# Nanobody substitutions against a bacterial plasmid stabilisation system protein

The target was a bacterial plasmid stabilisation system protein.

Target sequence: MTLPQLEHPEAVAEFDAAVHWYEEQEPGVGLALIDRAQRARHDIADWPSAAPPFTTAGDGTVIRSRAVHGYPYRIVYAVEREAILILAYAHDRREPGYWLHRLND

Starting nanobody, numbered sequentially along its chain: EVQLVESGGGLVQPGGSLTLSCAASGFESWSANRAWYRQAPGKKRELVAYIIGGGGASYMKSVKGRFTISRDNAKNSVYLQMNSLRAEDTAVYYCAAFLWRDGRAYWGQGTLVTVSS

Modelled complex:
Amino acid sequence: MTLPQLEHPEAVAEFDAAVHWYEEQEPGVGLALIDRAQRARHDIADWPSAAPPFTTAGDGTVIRSRAVHGYPYRIVYAVEREAILILAYAHDRREPGYWLHRLND
Amino acid sequence: EVQLVESGGGLVQPGGSLTLSCAASGFESWSANRAWYRQAPGKKRELVAYIIGGGGASYMKSVKGRFTISRDNAKNSVYLQMNSLRAEDTAVYYCAAFLWRDGRAYWGQGTLVTVSS
């Protein structure tokens, strides 16, 4: 029923780094970030095209995002025919589009 | 009610191994993200390792390659296998569970690990 979500390895690594960073600030806050990100991933699974387009890649691929509630992060993703590609867990202050190369990996 | 009970702490020599266990009740194991934290005297409690509901795990840099977190959903338990122990691993170890439907974390009471000659 729902499309599988495939995480780019760089997205996994940056999310893990964010979790550890928040835990250095206060115990339990990184664990809560994991929960909020999982909720956003669940919403993406249920409504993959509900979020308005975030941007369009040079090859015409539509890129969407969904906020991680309570944190300055967005999940950046693309919906393909057979899968949802999780391209980034992007901090709001990161340069827009830094993850674009992940479409080609 | 949600309860988390750690066990397996003790005194061990440097280079030794120890397995910590955390038995939980009051929630479905597969639905919770689980973690081990530790607190050494005079220091802040810090995340050691976490394991998500789907089984993916992550570790702090200083323990990666030496510690392994695992879960047994049938027993509603999580484990921390600690190998190649060092003096700086001495701490009270706490297990934690985050229940997404509750929106909060629950903590055990802790188990002491002492690494000493």

Every structure and outcome described here came from computational prediction, not measurement.

## A97V+F98E

The first variant changed A97 and F98 in the binder's CDR3. Their contacts were unknown, because the starting design could not be placed reliably on the target. Once A97V+F98E was made, the binder was predicted to grip more loosely. Its placement was also uncertain, leaving no structural explanation, and the starting design remained the parent sequence.

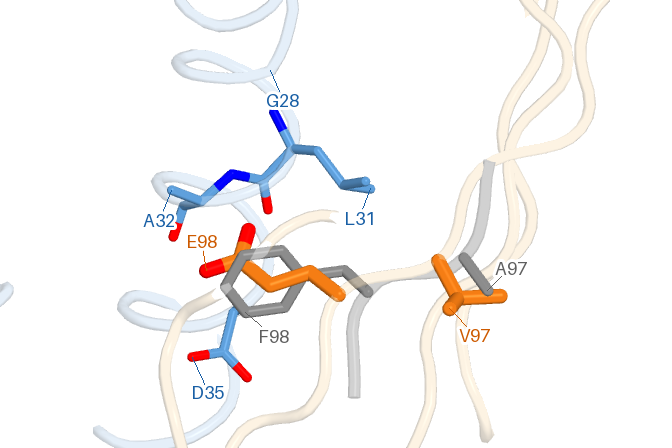
Binder substitutions A97V+F98E with target G28, L31, A32 and D35, showing old side chains in gray, new ones in orange and target residues in blue. Only one of the repeated predictions is pictured each time, with dashes for its possible hydrogen bonds; the text goes by what most predictions agree on, which may be fewer bonds.

## R101G+A105V

Binder R101 and A105, also in CDR3, likewise had no assignable contacts. After R101G+A105V, the modelled hold was tighter than that of the parent sequence, and both substitutions were carried forward. The binder now adopted a defined position, with V105 against target G28 and no consistent partner for G101. Valine may have added nonpolar contact while glycine freed the loop to bend, but their effects were not separated.

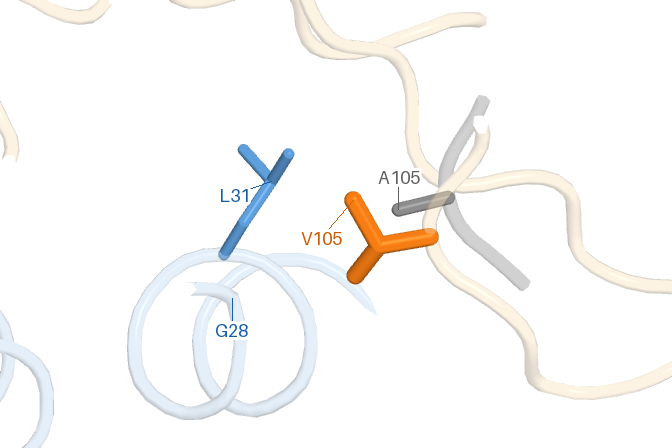
Binder A105V with target G28 and L31.

## S58V

Binder S58, in CDR2, formed hydrogen bonds to target D16 and H20. S58V gave a looser predicted binder than the parent sequence and was discarded. No reliable binding geometry emerged. A branched, nonpolar side chain was plausibly a poor neighbour for these two polar target residues.

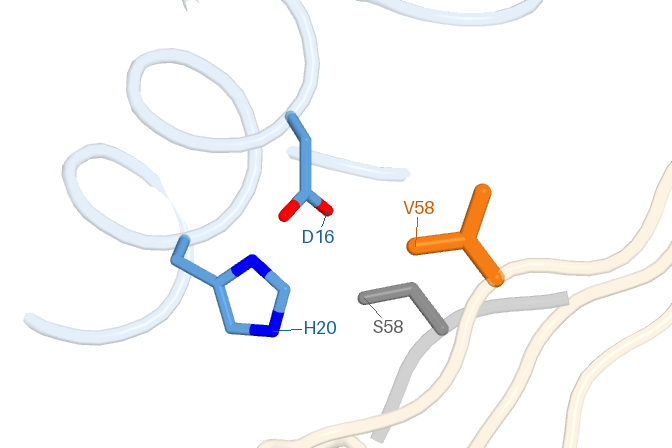
Binder S58V with target D16 and H20.

## S58G+W100M

This variant removed the same serine side chain and replaced binder W100, which lay against target R39. With S58G+W100M, the computed grip was about as tight as before, and the parent sequence was retained. G58 only grazed target D16, and M100 only grazed target D35 and R39. Apparently neither the serine's hydrogen bonds nor the tryptophan's packing was essential, although opposing effects could have cancelled.

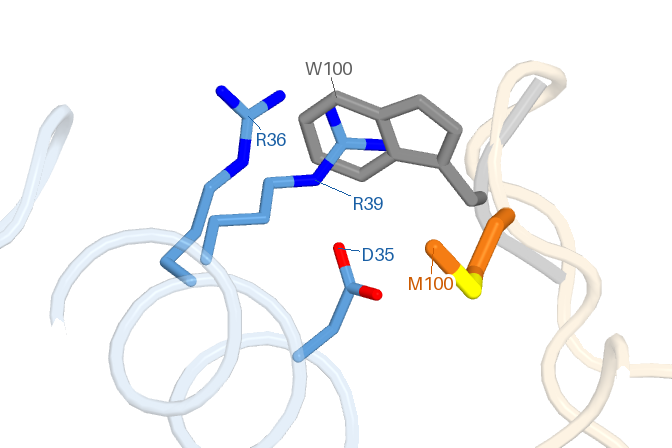
Binder W100M with target D35, R36 and R39.

## I52F

Binder I52, in CDR2, made marginal contact with target I34 and Q38. After I52F, the binder was expected to hold on more loosely than the parent sequence, so isoleucine stayed. The variant's position was uncertain. The rigid aromatic ring may have needed more room than this part of the target helix allowed.

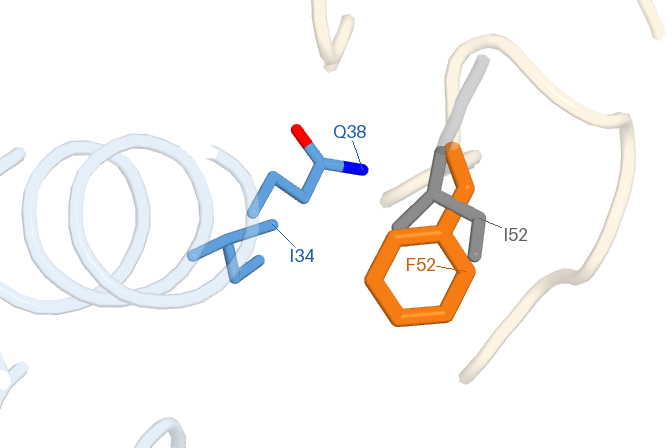
Binder I52F, laid onto the earlier design's pose, with target I34 and Q38.

## S58R

Arginine next replaced binder S58, the hydrogen-bond partner of target D16 and H20. The result was about as tight a predicted binder as the parent sequence and was not adopted. R58 formed salt bridges with target E7 and D16, while binder Y50 lost its packing against target V19. That loss, or the cost of desolvating the charges, may have offset the new attraction.

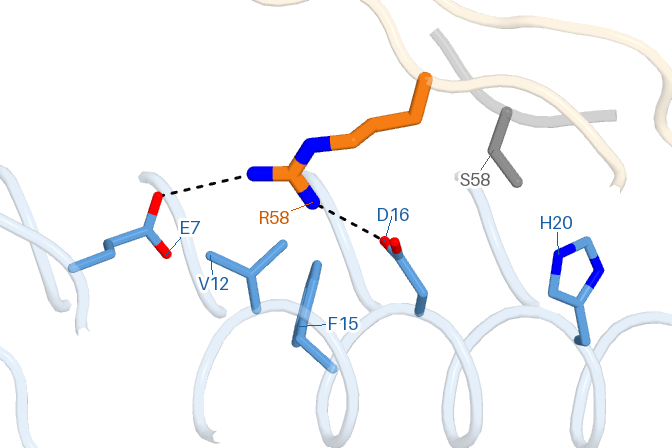
Binder S58R with target E7, V12, F15, D16 and H20.

## Y50V

Binder Y50, in CDR2, hydrogen-bonded to target D16 and rested against target V19 and I34. Once Y50V was made, the predicted grip loosened, and the substitution was dropped. The complex was no longer well defined. Valine lacks tyrosine's hydroxyl and broad ring, so it probably could not serve both the polar and nonpolar partners.

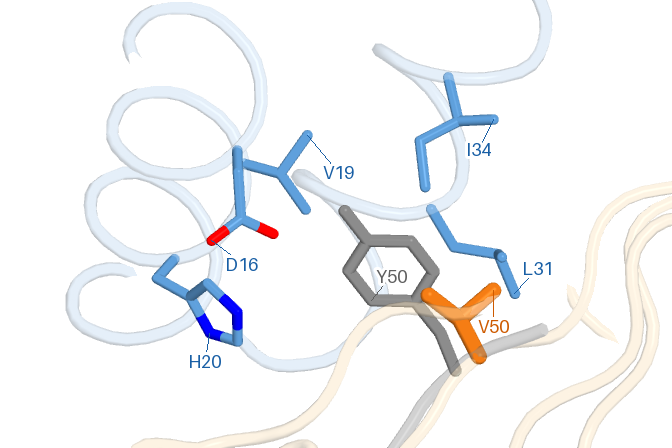
Binder Y50V with target D16, V19, H20, L31 and I34.

## Y59S

Binder Y59, in CDR2, only brushed target H20. After Y59S, the modelled hold was looser than that of the parent sequence, which was kept. The variant could not be placed reliably. So faint a contact did not explain the result; the tyrosine may instead have supported the binder's own structure.

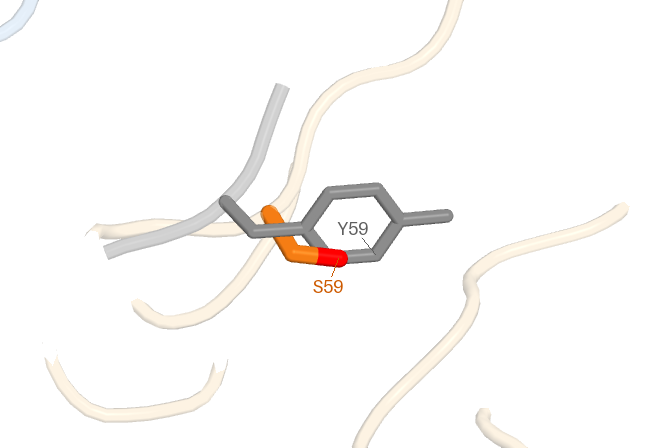
Binder Y59S, laid onto the earlier design's pose, with no target residue close enough to draw.

## Y50L+F98R

Binder Y50 engaged target D16, V19 and I34, while binder F98 lay across target L31, A32 and D35. Y50L+F98R produced a far looser predicted binder than the parent sequence and was rejected. No dependable geometry remained. Losing the tyrosine's hydrogen bond and bringing a long, charged side chain to a partly nonpolar patch could both have contributed.

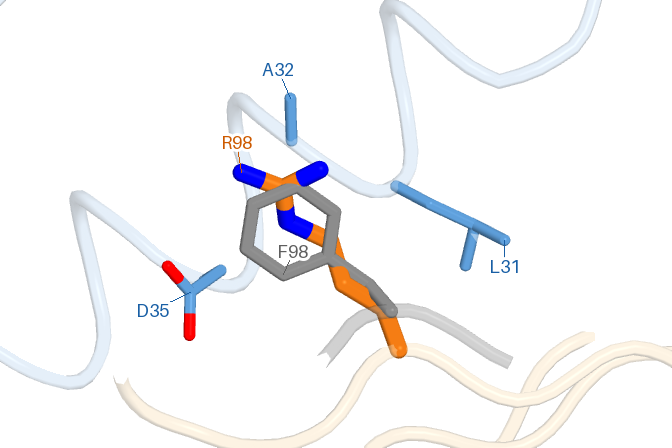
Binder F98R with target L31, A32 and D35.

## F98A

Here binder F98 alone was changed, removing the ring that met target L31, A32 and D35. Once F98A was made, the binder was predicted to grip far more tightly, and this variant became the parent sequence.

A98 still met target L31, and binder V105 now packed against that leucine too. The small methyl group probably let CDR3 settle more snugly against the helix. Although phenylalanine had touched more of the target, its bulk may have obstructed its neighbours.

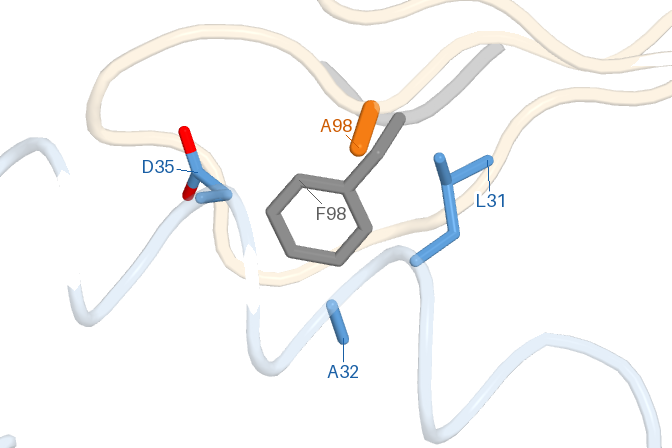
Binder F98A with target L31, A32 and D35.

## G53K+L99P

Binder G53, in CDR2, lightly touched target Q38, as binder L99, in CDR3, did target D35. After G53K+L99P, the computed hold was tighter than that of the parent sequence, and both substitutions were kept.

K53 packed against target Q38, binder I52 settled onto target I34, and P99 remained in only faint contact with target D35. Lysine's long side chain may have extended the contact surface, while proline may have stiffened CDR3. Neither was tested alone.

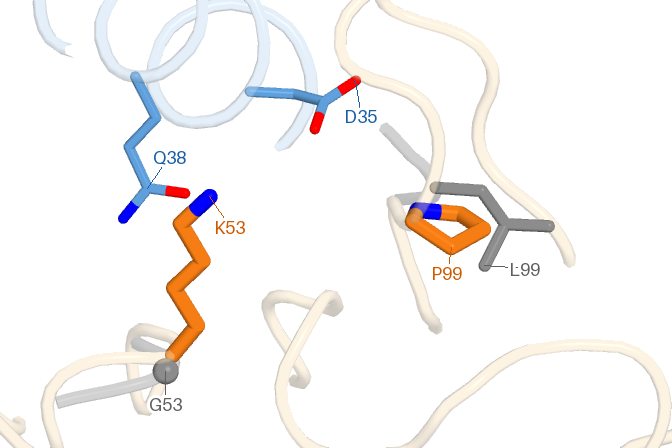
Binder G53K+L99P with target D35 and Q38.

## S31D+N33T

In the binder's CDR1, S31 had no consistent partner, whereas N33 lay against target I34 and hydrogen-bonded to target Q38. S31D+N33T yielded a looser predicted binder than the parent sequence and was set aside.

D31 found no steady partner either. T33 kept the asparagine's contacts and added target L31, but binder I52 shifted from target I34 to Q38, and binder K53 lost its packing there. The disturbance to CDR2 may have outweighed the local gain, though either substitution could have caused it.

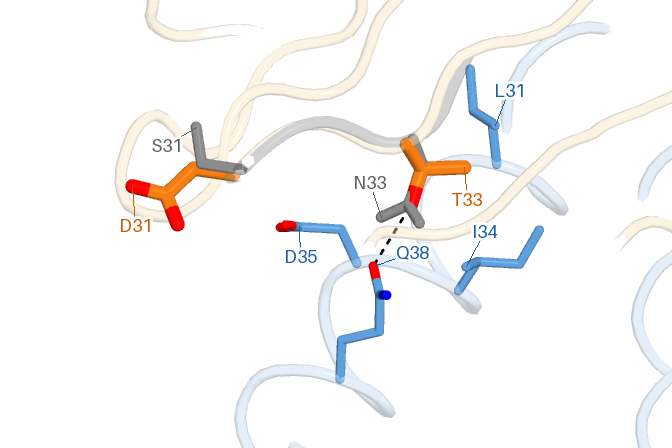
Binder S31D+N33T with target L31, I34, D35 and Q38.

## I52V+G103D

Binder I52 rested on target I34, and binder G103, in CDR3, made a backbone hydrogen bond to target D35. With I52V+G103D, the expected grip was looser, so the parent sequence stood.

V52 still reached target I34. D103 formed salt bridges with target R36 and R39, but the backbone bond was gone. Exposed ion pairs may have been a poor exchange for a closely fitted backbone, although the shorter valine could also have mattered.

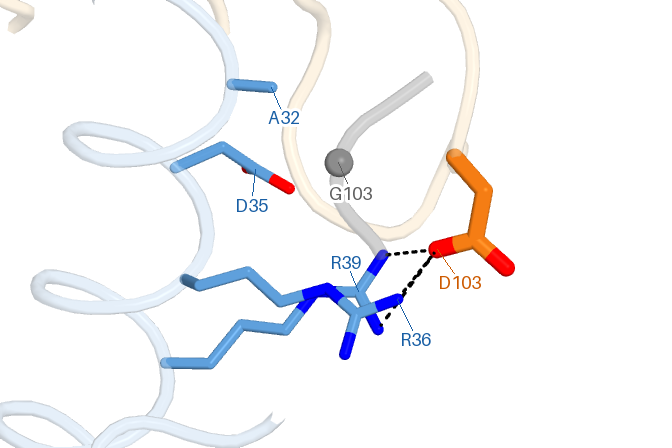
Binder G103D with target A32, D35, R36 and R39.

## A35E+A98Y

Binder A35, in CDR1, and A98 both sat against target L31, with A98 by now also meeting target D35. After A35E+A98Y, the binder was predicted to hold on far more loosely than the parent sequence, and both alanines stayed. The variant had no reliable placement. Burying a charge beside the leucine and restoring aromatic bulk at position 98 were both plausible causes, the latter consistent with F98A.

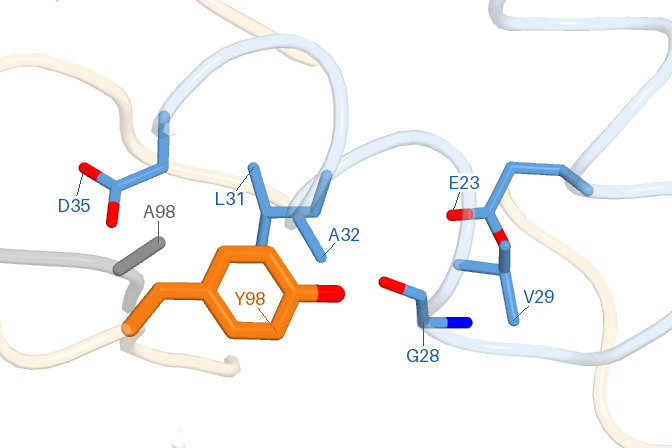
Binder A98Y, laid onto the earlier design's pose, with target E23, G28, V29, L31, A32 and D35.

## D102L

Binder D102, in CDR3, made backbone hydrogen bonds to target D35 and R36, although its negative charge lay near that of D35. D102L gave a looser modelled binder than the parent sequence and was not retained. L102 merely skimmed target D35, without the hydrogen bonds. Aspartate may have supported a loop shape whose value exceeded the cost of charge repulsion.

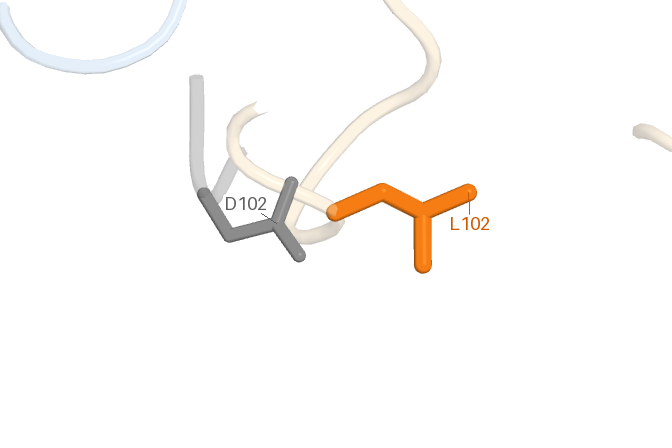
Binder D102L, with the old binder laid onto the new pose and no target residue close enough to draw.

## G103I

This variant changed only binder G103, whose backbone bonded to target D35. Once G103I was made, the predicted grip was looser than that of the parent sequence, and glycine was kept. I103 lacked the hydrogen bond and only brushed target R36 and R39. Both replacements tried here lost that bond, suggesting that the loop relied on glycine's small size or backbone freedom.

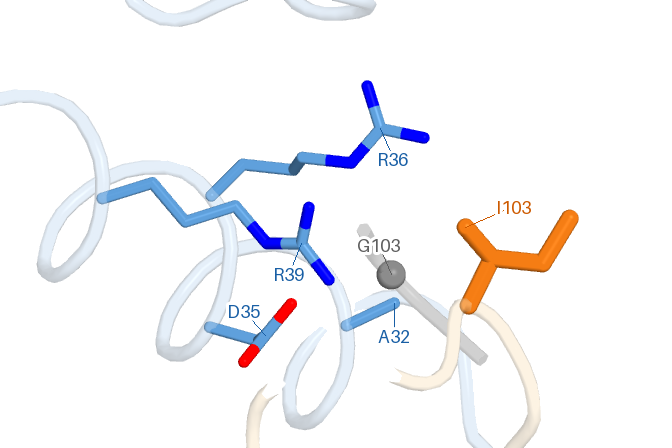
Binder G103I with target A32, D35, R36 and R39.

## The resulting design and the target's preferences

The best design overall carried G53K+F98A+L99P+R101G+A105V. It was predicted to bind far more tightly than the starting nanobody, through a confidently modelled interface.

Final sequence: EVQLVESGGGLVQPGGSLTLSCAASGFESWSANRAWYRQAPGKKRELVAYIIKGGGASYMKSVKGRFTISRDNAKNSVYLQMNSLRAEDTAVYYCAAAPWGDGRVYWGQGTLVTVSS

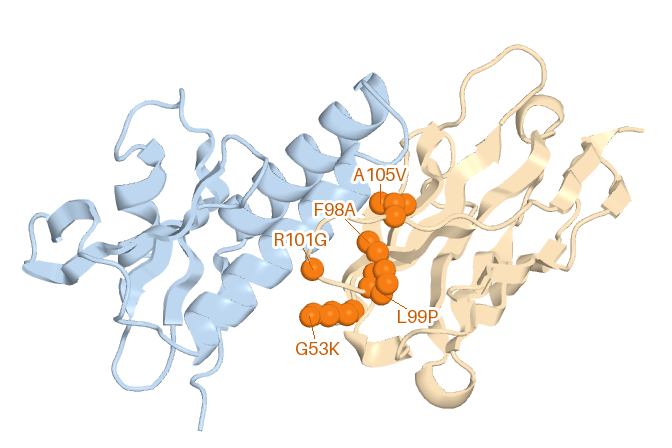
The whole final complex, with the target in pale blue, the binder in pale orange and side chains that differ from the start as orange spheres.

On this mostly helical site, the predictions favored small nonpolar side chains around target L31, supplied by binder A35, A98 and V105. Alanine at 98 had the clearest individual support. Binder framework residues Y37, R45, L47 and W107 covered the patch formed by target E23, P27 and G28, but were never varied.

In the binder's CDR2, the predictions favored tyrosine at 50 for both hydrogen bonding and packing, isoleucine at 52, and tyrosine at 59 despite its scant contact. Binder N33 and K53 engaged target Q38. Position 58 accepted serine, arginine or, alongside W100M, glycine, but not valine. In CDR3, the preferred arrangement presented the backbone of G101, D102 and G103 to target D35.

The predictions argued against bulk or charge near target L31, and against replacing binder D102 or G103 at the expense of backbone hydrogen bonds. Neither variant that added salt bridges improved predicted binding; close fit appeared to matter more.